# Substitutions in a nanobody against a TonB C-terminal domain protein

The target was a TonB C-terminal domain-containing protein from unclassified Elusimicrobiota, possibly just one domain of it: MGNRRILKRVSPVSPDWVATRSLDLTVTVRFQVLPDGRVKPGAVIQKTSGFPDIDTRAIKALSQWRFQPVEAKAGAAEVWGRVTFRFTS

The starting binder was a nanobody (VHH): QVQLVESGGGLVQTGGSLRLSCAASGRTSSTKIIGWFRQAPGKEREFVSSIILELGIQFYANSVKGRFTISRDNAKNTVYLQMNSLKAEDTAVYYCAALRNSYRRFLDSSSYDYWGQGTQVTVSS

Co-folded model of the target and the binder:
């Protein structure tokens, strides 16, 4: 997120079955941040891991992130962020 | 022990629209994904779209992105596929399917436990 500071970062927990199956998975998520610093609901999976459990874990982790608040403006352009989460064995 | 029934198929001209419905009944609480697949004559069944029910996360095959929209009505246990800007290559039998095991690849038709009977979509020029 360009010039907005991350105040709270949460990493998803890799489930045991990823290690058991020796997988190396990524999920790329596009998201927006509300003026108060919360992640806006409705984040979009840009690149799926292919597995529902993994994509869900990524979205749930991202939803707990917090960013530096900014002043809300009428008509402000929506700014999109992007993050890739990695799940390894 | 989940039953899925598709409806809303039919004949439509190129550029037209259709809305498919997938009504689910039975023990639906264990379902993680409802997906849409399609199969044209002589072709393999291919992934079209899916929704992860817990968070409403949507996925689309590249061939349908921007034209198709998946949505759900929790009160009716129904998932919809709104198909706009239809093309001849969209002609196929459309199936909805339910996936229970979130540890399987959801783009793979073999991951899905329950299937509907299919509804025909025919796009004519």
């Amino acid at each position: 997120m360009g010039n907005r500071r991350i105040l709270k970062r949460v990493s998803p927990v890799s489930p045991d079955w990823v290690a058991t199956r020796s997988l190396d998975l990524t999920v790329t998520v596009r998201f927006q941040v509300l003026p108060d610093g919360r992640v806006k609901p409705g984040a979009v999976i840009q690149k799926t891991s292919g597995f529902p459990d993994i994509d869900t874990r990524a979205i749930k982790a991202l939803s707990q992130w917090r960013f530096q608040p900014v002043e809300a403006k009428a008509g402000a352009a929506e700014v999109w962020g992007r993050v890739t989460f990695r799940f390894t064995s | 022990q989940v039953q899925l029934v598709e409806s809303g198929g039919g004949l439509v001209q190129t550029g037209g629209s259709l809305r498919l419905s997938c009504a689910a009944s039975g023990r639906t609480s264990s379902t993680k994904i409802i997906g849409w697949f399609r199969q044209a004559p002589g072709k393999e069944r291919e992934f079209v779209s899916s929704i992860i029910l817990e968070l409403g996360i949507q996925f689309y095959a590249n061939s349908v992105k921007g034209r198709f929209t998946i949505s759900r009505d929790n009160a009716k246990n129904t998932v919809y596929l709104q198909m706009n800007s239809l093309k001849a290559e969209d002609t196929a039998v459309y199936y909805c399917a339910a996936l229970r095991n979130s540890y399987r690849r959801f783009l793979d038709s073999s991951s899905y436990d329950y299937w509907g009977q299919g509804t025909q979509v025919t796009v004519s020029s």

Residues are numbered sequentially along each chain, not by an antibody scheme. Nothing here was made or assayed: all structures and binding effects are predictions.

The site centred on the target loop T48–F51 and the helix after it, which carried P52, D53, D55, T56, I59 and K60. Target I45 lay on a strand, and W17 and R21 in another helical segment.

In the binder's CDR2, E54 formed a salt bridge with target K60, while L55, I57 and F59 covered a patch including target I45 and I59. Binder I33, in CDR1, and I52 met target P52. In CDR3, F106 and R105 lay against the target loop, S102 against target D53, and Y103 reached target W17, R21 and D53.

Each step was built on and compared with the working design, the best so far, which was initially the starting sequence.

## Across the binder's CDR loops

Step 1, E54V written here as E54→V, joined three other substitutions in E54→V/F59→R/Y103→M/F106→I and was predicted to bind far worse. The variant could not be placed reliably, so its contacts were unknown. It removed the acid paired with target K60 and three aromatic rings, including the one covering target T48, G50, F51 and P52. Any of these losses might have mattered.

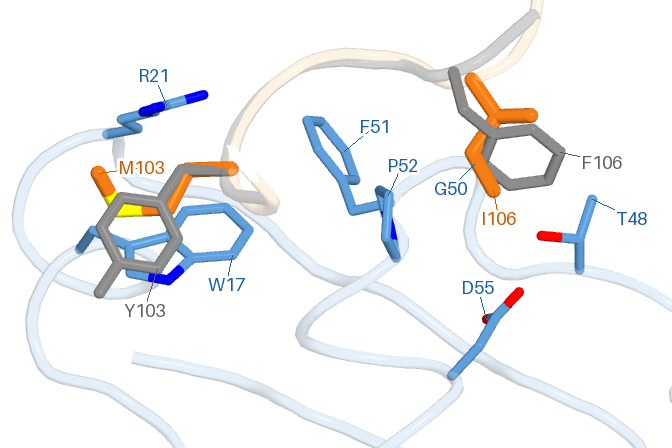
Binder F106→I and Y103→M near target W17, R21, F51 and P52, with old side chains gray, new ones orange and target residues blue. Here and below, any dashes link polar atoms that lie close in one sampled model; only those that persist from model to model count as bonds in the text.

With I33→M/F59→T/L99→E/R104→I in step 2, the modelled interaction got much weaker, again without a trustworthy pose. Binder I33 had rested on target P52, and L99 and R104 had grazed it. A charge beside that nonpolar ring may have been unfavorable, as may losing the reach of F59 to target I45 and T48.

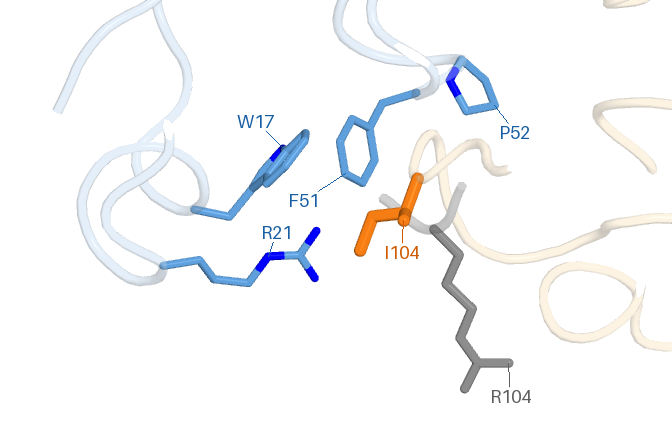
Binder R104→I near target W17, R21, F51 and P52, with the variant superimposed on the earlier design's pose.

Step 3, E54→W/L99→M/S102→Y/R104→I, was also predicted to bind far worse, and its placement was uncertain. It removed the salt bridge partner of target K60 and put a large ring at binder 102, where serine had sat close enough to share a backbone hydrogen bond with target D53. Crowding there was plausible but untested on its own.

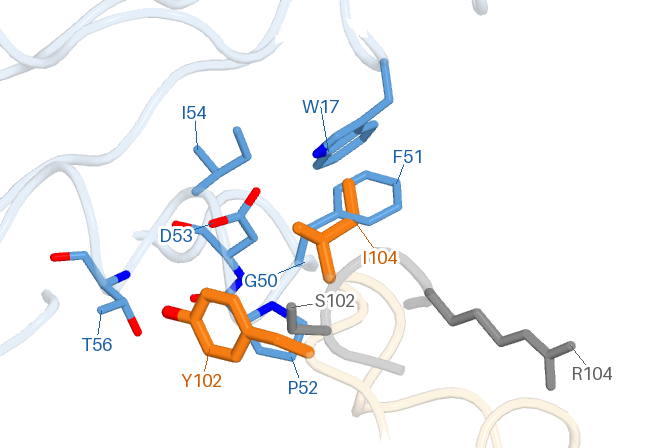
Binder S102→Y and R104→I near target F51, P52 and D53, with the variant overlaid on the earlier design's pose.

## Around target P52 and W17

L99→F, in step 4, made the modelled interaction weaker. Leucine had only brushed target P52, whereas phenylalanine rested against it, and binder Y103 lost contact with target D53. The contacts did not clearly explain the result, though the larger ring may have disturbed CDR3.

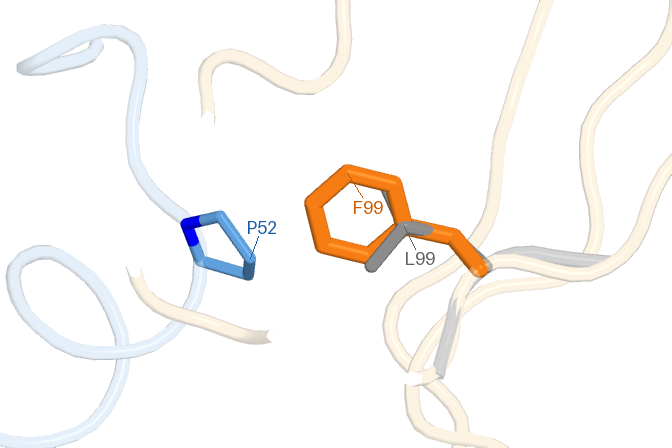
Binder L99→F beside target P52.

Step 5, I52→V/I57→P/Y103→M/R104→Q, was predicted to bind worse. The shorter binder V52 left target P52 and only skimmed T56, while M103 kept target W17 and R21 but not D53. Binder P57 still met target I45 and I59, and Q58 gained a backbone hydrogen bond with I45, but F59 lost target D55. The new bond evidently did not compensate for the other changes.

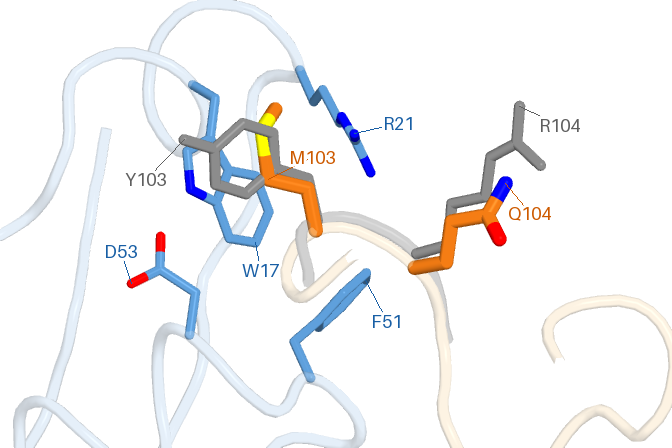
Binder Y103→M and R104→Q near target W17, R21, F51 and D53.

In step 6, Y103→W left predicted binding about the same. Tryptophan preserved the contact with target W17 and the backbone hydrogen bond to R21. Contact with target D53 disappeared, as did that between binder F59 and target D55, suggesting that neither was essential.

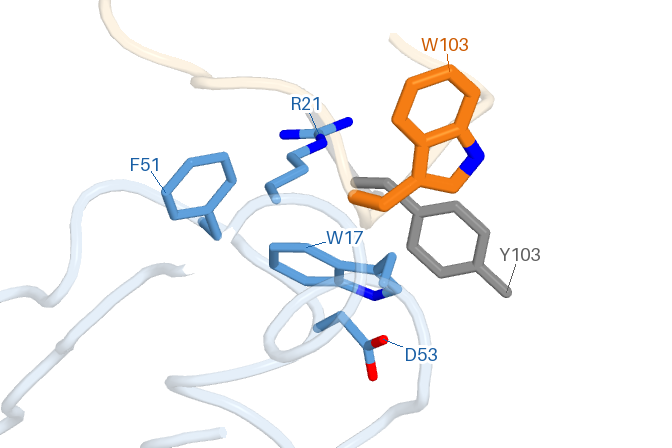
Binder Y103→W near target W17, R21 and D53.

## The target loop and its helix

For L55→M/I57→V/S102→T/R105→N, step 7, the modelled interaction was much weaker. Yet binder M55 and V57 kept their predecessors' partners, T102 added target P52, and N105 and L107 both reached target G50. These contacts did not account for the decline: touching more of the target need not mean fitting it better.

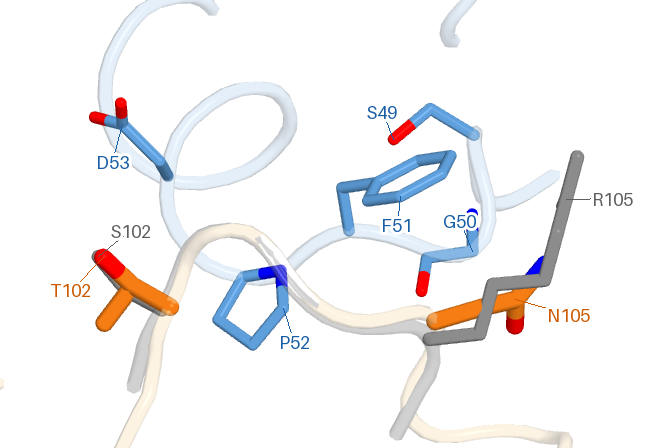
Binder S102→T and R105→N near target G50, F51, P52 and D53.

Step 8 combined I33→Y/E54→Y/Y103→W/F106→M and was predicted to bind far worse. Binder Y54 made no lasting contact in place of the bridge to target K60, and M106 kept its backbone bond to target G50 but covered less of the loop, losing F51. Binder Y33 stayed on target P52, but I52 left it and L55 left target I59. Since Y103→W had been neutral alone, suspicion fell on the other three substitutions.

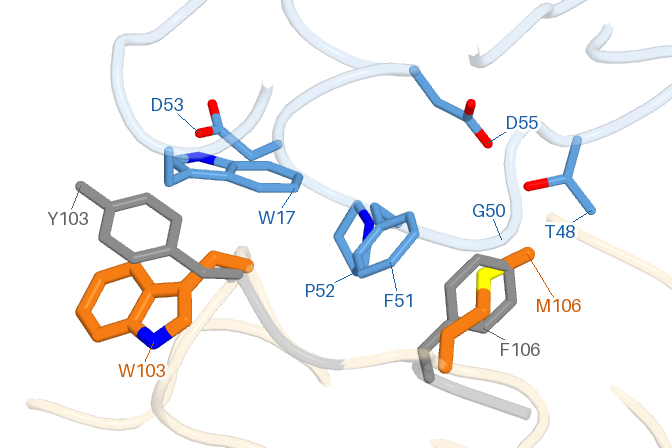
Binder F106→M and Y103→W near target W17, T48, G50, F51 and P52.

## CDR3 beside target F51 and R21

R104→S, in step 9, produced no appreciable change in predicted binding. Like arginine, serine only grazed target G50, F51 and P52, although binder Y103 lost target D53. The long, charged side chain at binder 104 appeared to contribute little.

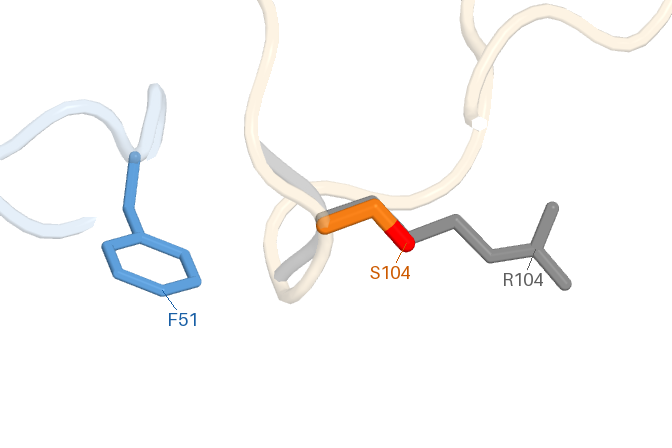
Binder R104→S beside target F51.

Step 10, Y103→R, was predicted to bind better and became the working design. Arginine kept the contact with target W17 and the backbone hydrogen bond to R21, while giving up D53. Its long side chain can lie against an aromatic ring, but tryptophan had made the same contacts without benefit, so the contacts left the gain unexplained.

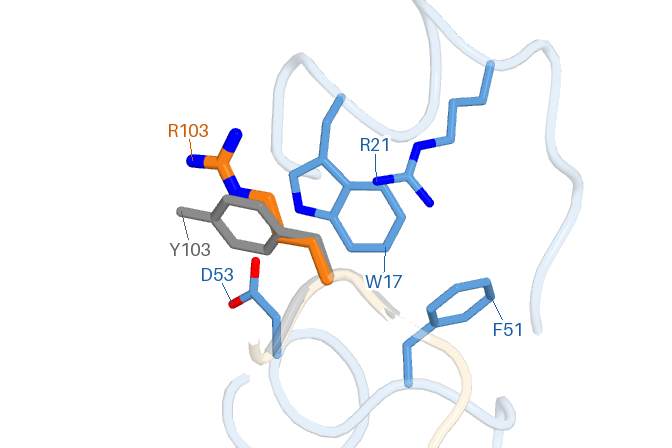
Binder Y103→R near target W17, R21 and D53.

With E54→V/S102→G/R103→H/R105→S in step 11, the modelled interaction got much weaker. Binder H103 gained a hydrogen bond to target W17, S105 gained one to the backbone of target G50, and binder K32 formed a salt bridge with target D53. However, both V54 and L55 lost target K60, and G102 kept only its backbone bond to target D53, no longer resting on P52 or D53. These losses may have outweighed the new polar contacts.

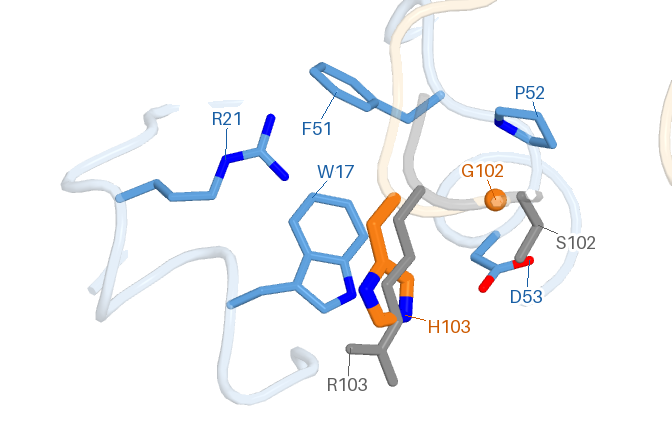
Binder R103→H and S102→G near target W17, R21, P52 and D53.

## CDR1 and the two flanks of the site

Predicted binding was essentially unchanged by T31→I in step 12. Neither threonine nor isoleucine at this CDR1 position held a steady contact with the target, which probably explained the indifference.

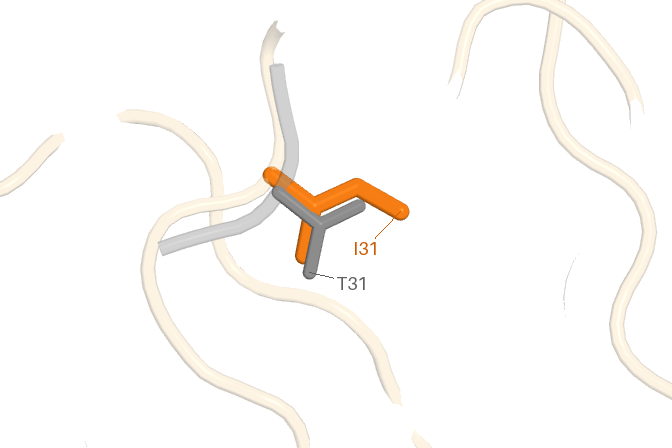
Binder T31→I, with no target residue close enough to draw.

Step 13, I57→H/S102→D/R103→V/R104→V, was predicted to bind far worse and yielded no dependable pose. It put a polar ring where binder I57 had met target I45 and I59, placed an acid next to target D53, and removed two positive charges. Poor nonpolar fit and charge repulsion were both possible causes.

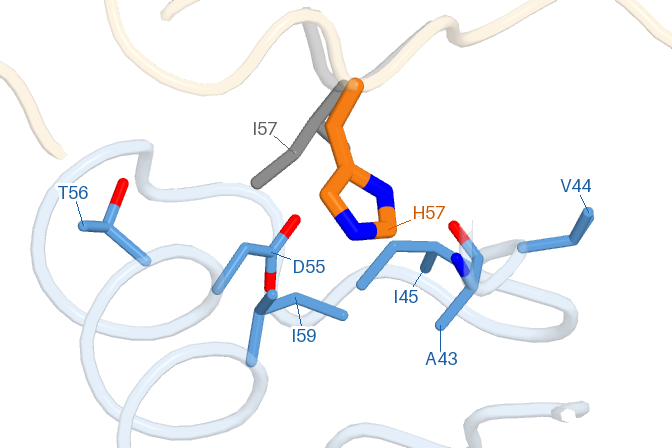
Binder I57→H near target I45, D55, T56 and I59, with the variant superimposed on the earlier design's pose.

After I52→V/F59→Y/R103→N/F106→Y in step 14, the modelled interaction was about as strong as before. Binder Y59 hydrogen-bonded to target D55 but left I45 and T48, and N103 added a hydrogen bond to target R21. Binder Y106 covered the loop except for target F51, V52 loosened its hold on target P52, and I57 lost target I45. Polar gains may have balanced lost packing.

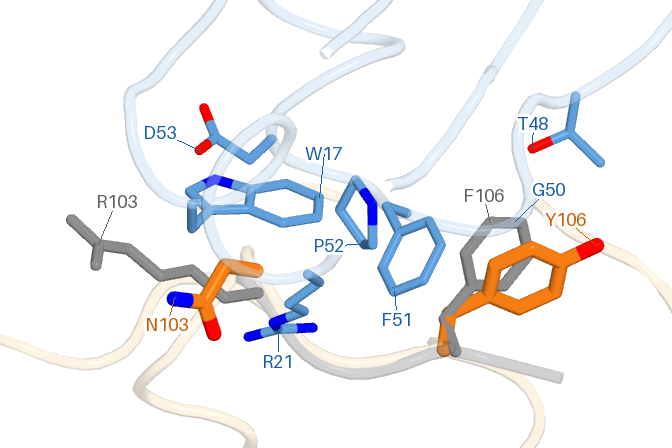
Binder F106→Y and R103→N near target W17, R21, G50 and F51.

Step 15, T31→I/I33→L/S102→P/R103→T, was predicted to bind better, and all four substitutions entered the working design. Binder T103 kept target W17 and the backbone bond to R21, adding a further hydrogen bond to R21. Binder P102 left target P52 but kept its backbone bond to D53, and its ring may have stiffened CDR3.

Binder L33 stayed on target P52, now joined by L99, while I31 remained out of contact. Binder L55 lost target T56, and F59 lost target I45 and D55. No single substitution could be credited, though T31→I had been neutral alone.

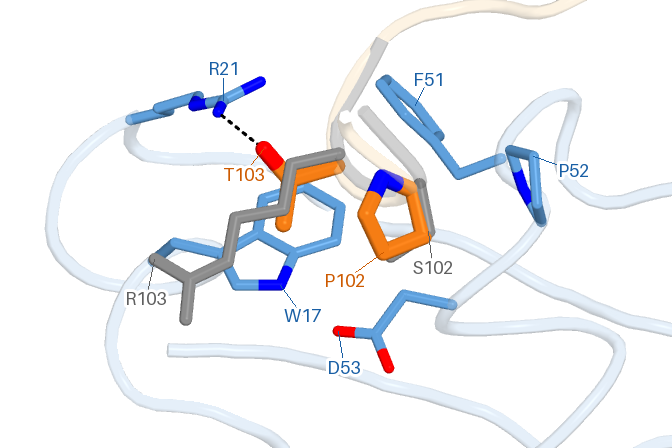
Binder R103→T and S102→P near target W17, R21, P52 and D53.

In step 16, R104→K made little difference to the modelled interaction. Lysine kept the positive charge and the same glancing contact with target G50, F51 and P52, consistent with a peripheral position.

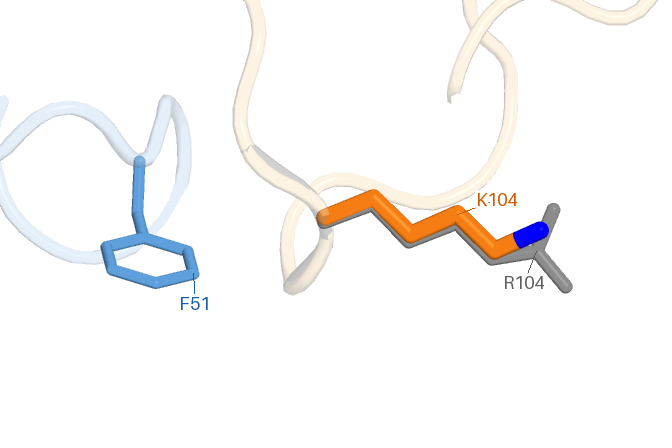
Binder R104→K beside target F51.

I57→L, in step 17, was predicted to bind about as well as the working design. Leucine kept target I59 and traded I45 for D55, while binder L55 regained target T56. The patch seemed to accept either nonpolar isomer, and isoleucine was retained.

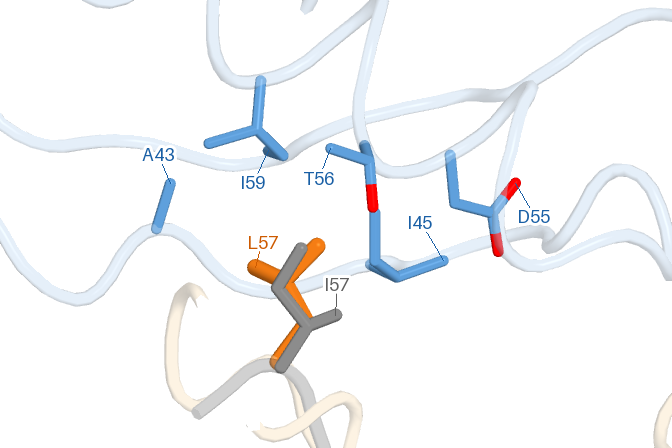
Binder I57→L near target I45, D55, T56 and I59.

## What the target wants from a binder

The best design came from step 15 and differed from the start by T31→I/I33→L/S102→P/Y103→T. It had a confidently modelled interface and was predicted to bind far better than the starting nanobody: QVQLVESGGGLVQTGGSLRLSCAASGRTSSIKLIGWFRQAPGKEREFVSSIILELGIQFYANSVKGRFTISRDNAKNTVYLQMNSLKAEDTAVYYCAALRNPTRRFLDSSSYDYWGQGTQVTVSS

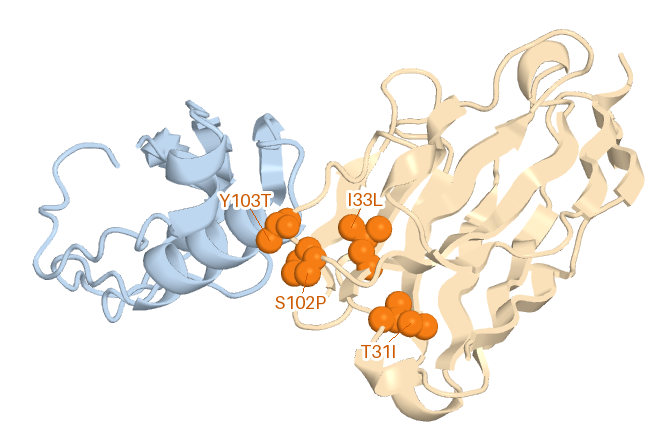
The whole final complex, with the target pale blue, the binder pale orange and side chains that differ from the start as orange spheres.

The predictions favored an aromatic ring at binder 106 over the target's T48–P52 loop, with its backbone bonded to target G50 and binder R105 beside target F51. They favored aliphatic side chains at binder 33, 52 and 99 around target P52, and at 55 and 57 over target I59, with an aromatic ring at 59. Binder E54 supplied the acid for target K60. Every variant lacking it was predicted to bind far worse, though each carried other substitutions too.

At binder 102 and 103, the best predictions paired proline, backbone-bonded to target D53, with threonine, which met target W17 and hydrogen-bonded to R21. Position 103 accepted varied side chains, and 31 and 104 tolerated the single substitutions tried.

The predictions argued against phenylalanine at binder 99. Less directly, since the evidence came from combined substitutions, they argued against losing the rings at 59 and 106, replacing R105, or putting tyrosine, threonine, glycine or aspartate at 102. Extra contacts alone did not ensure stronger predicted binding.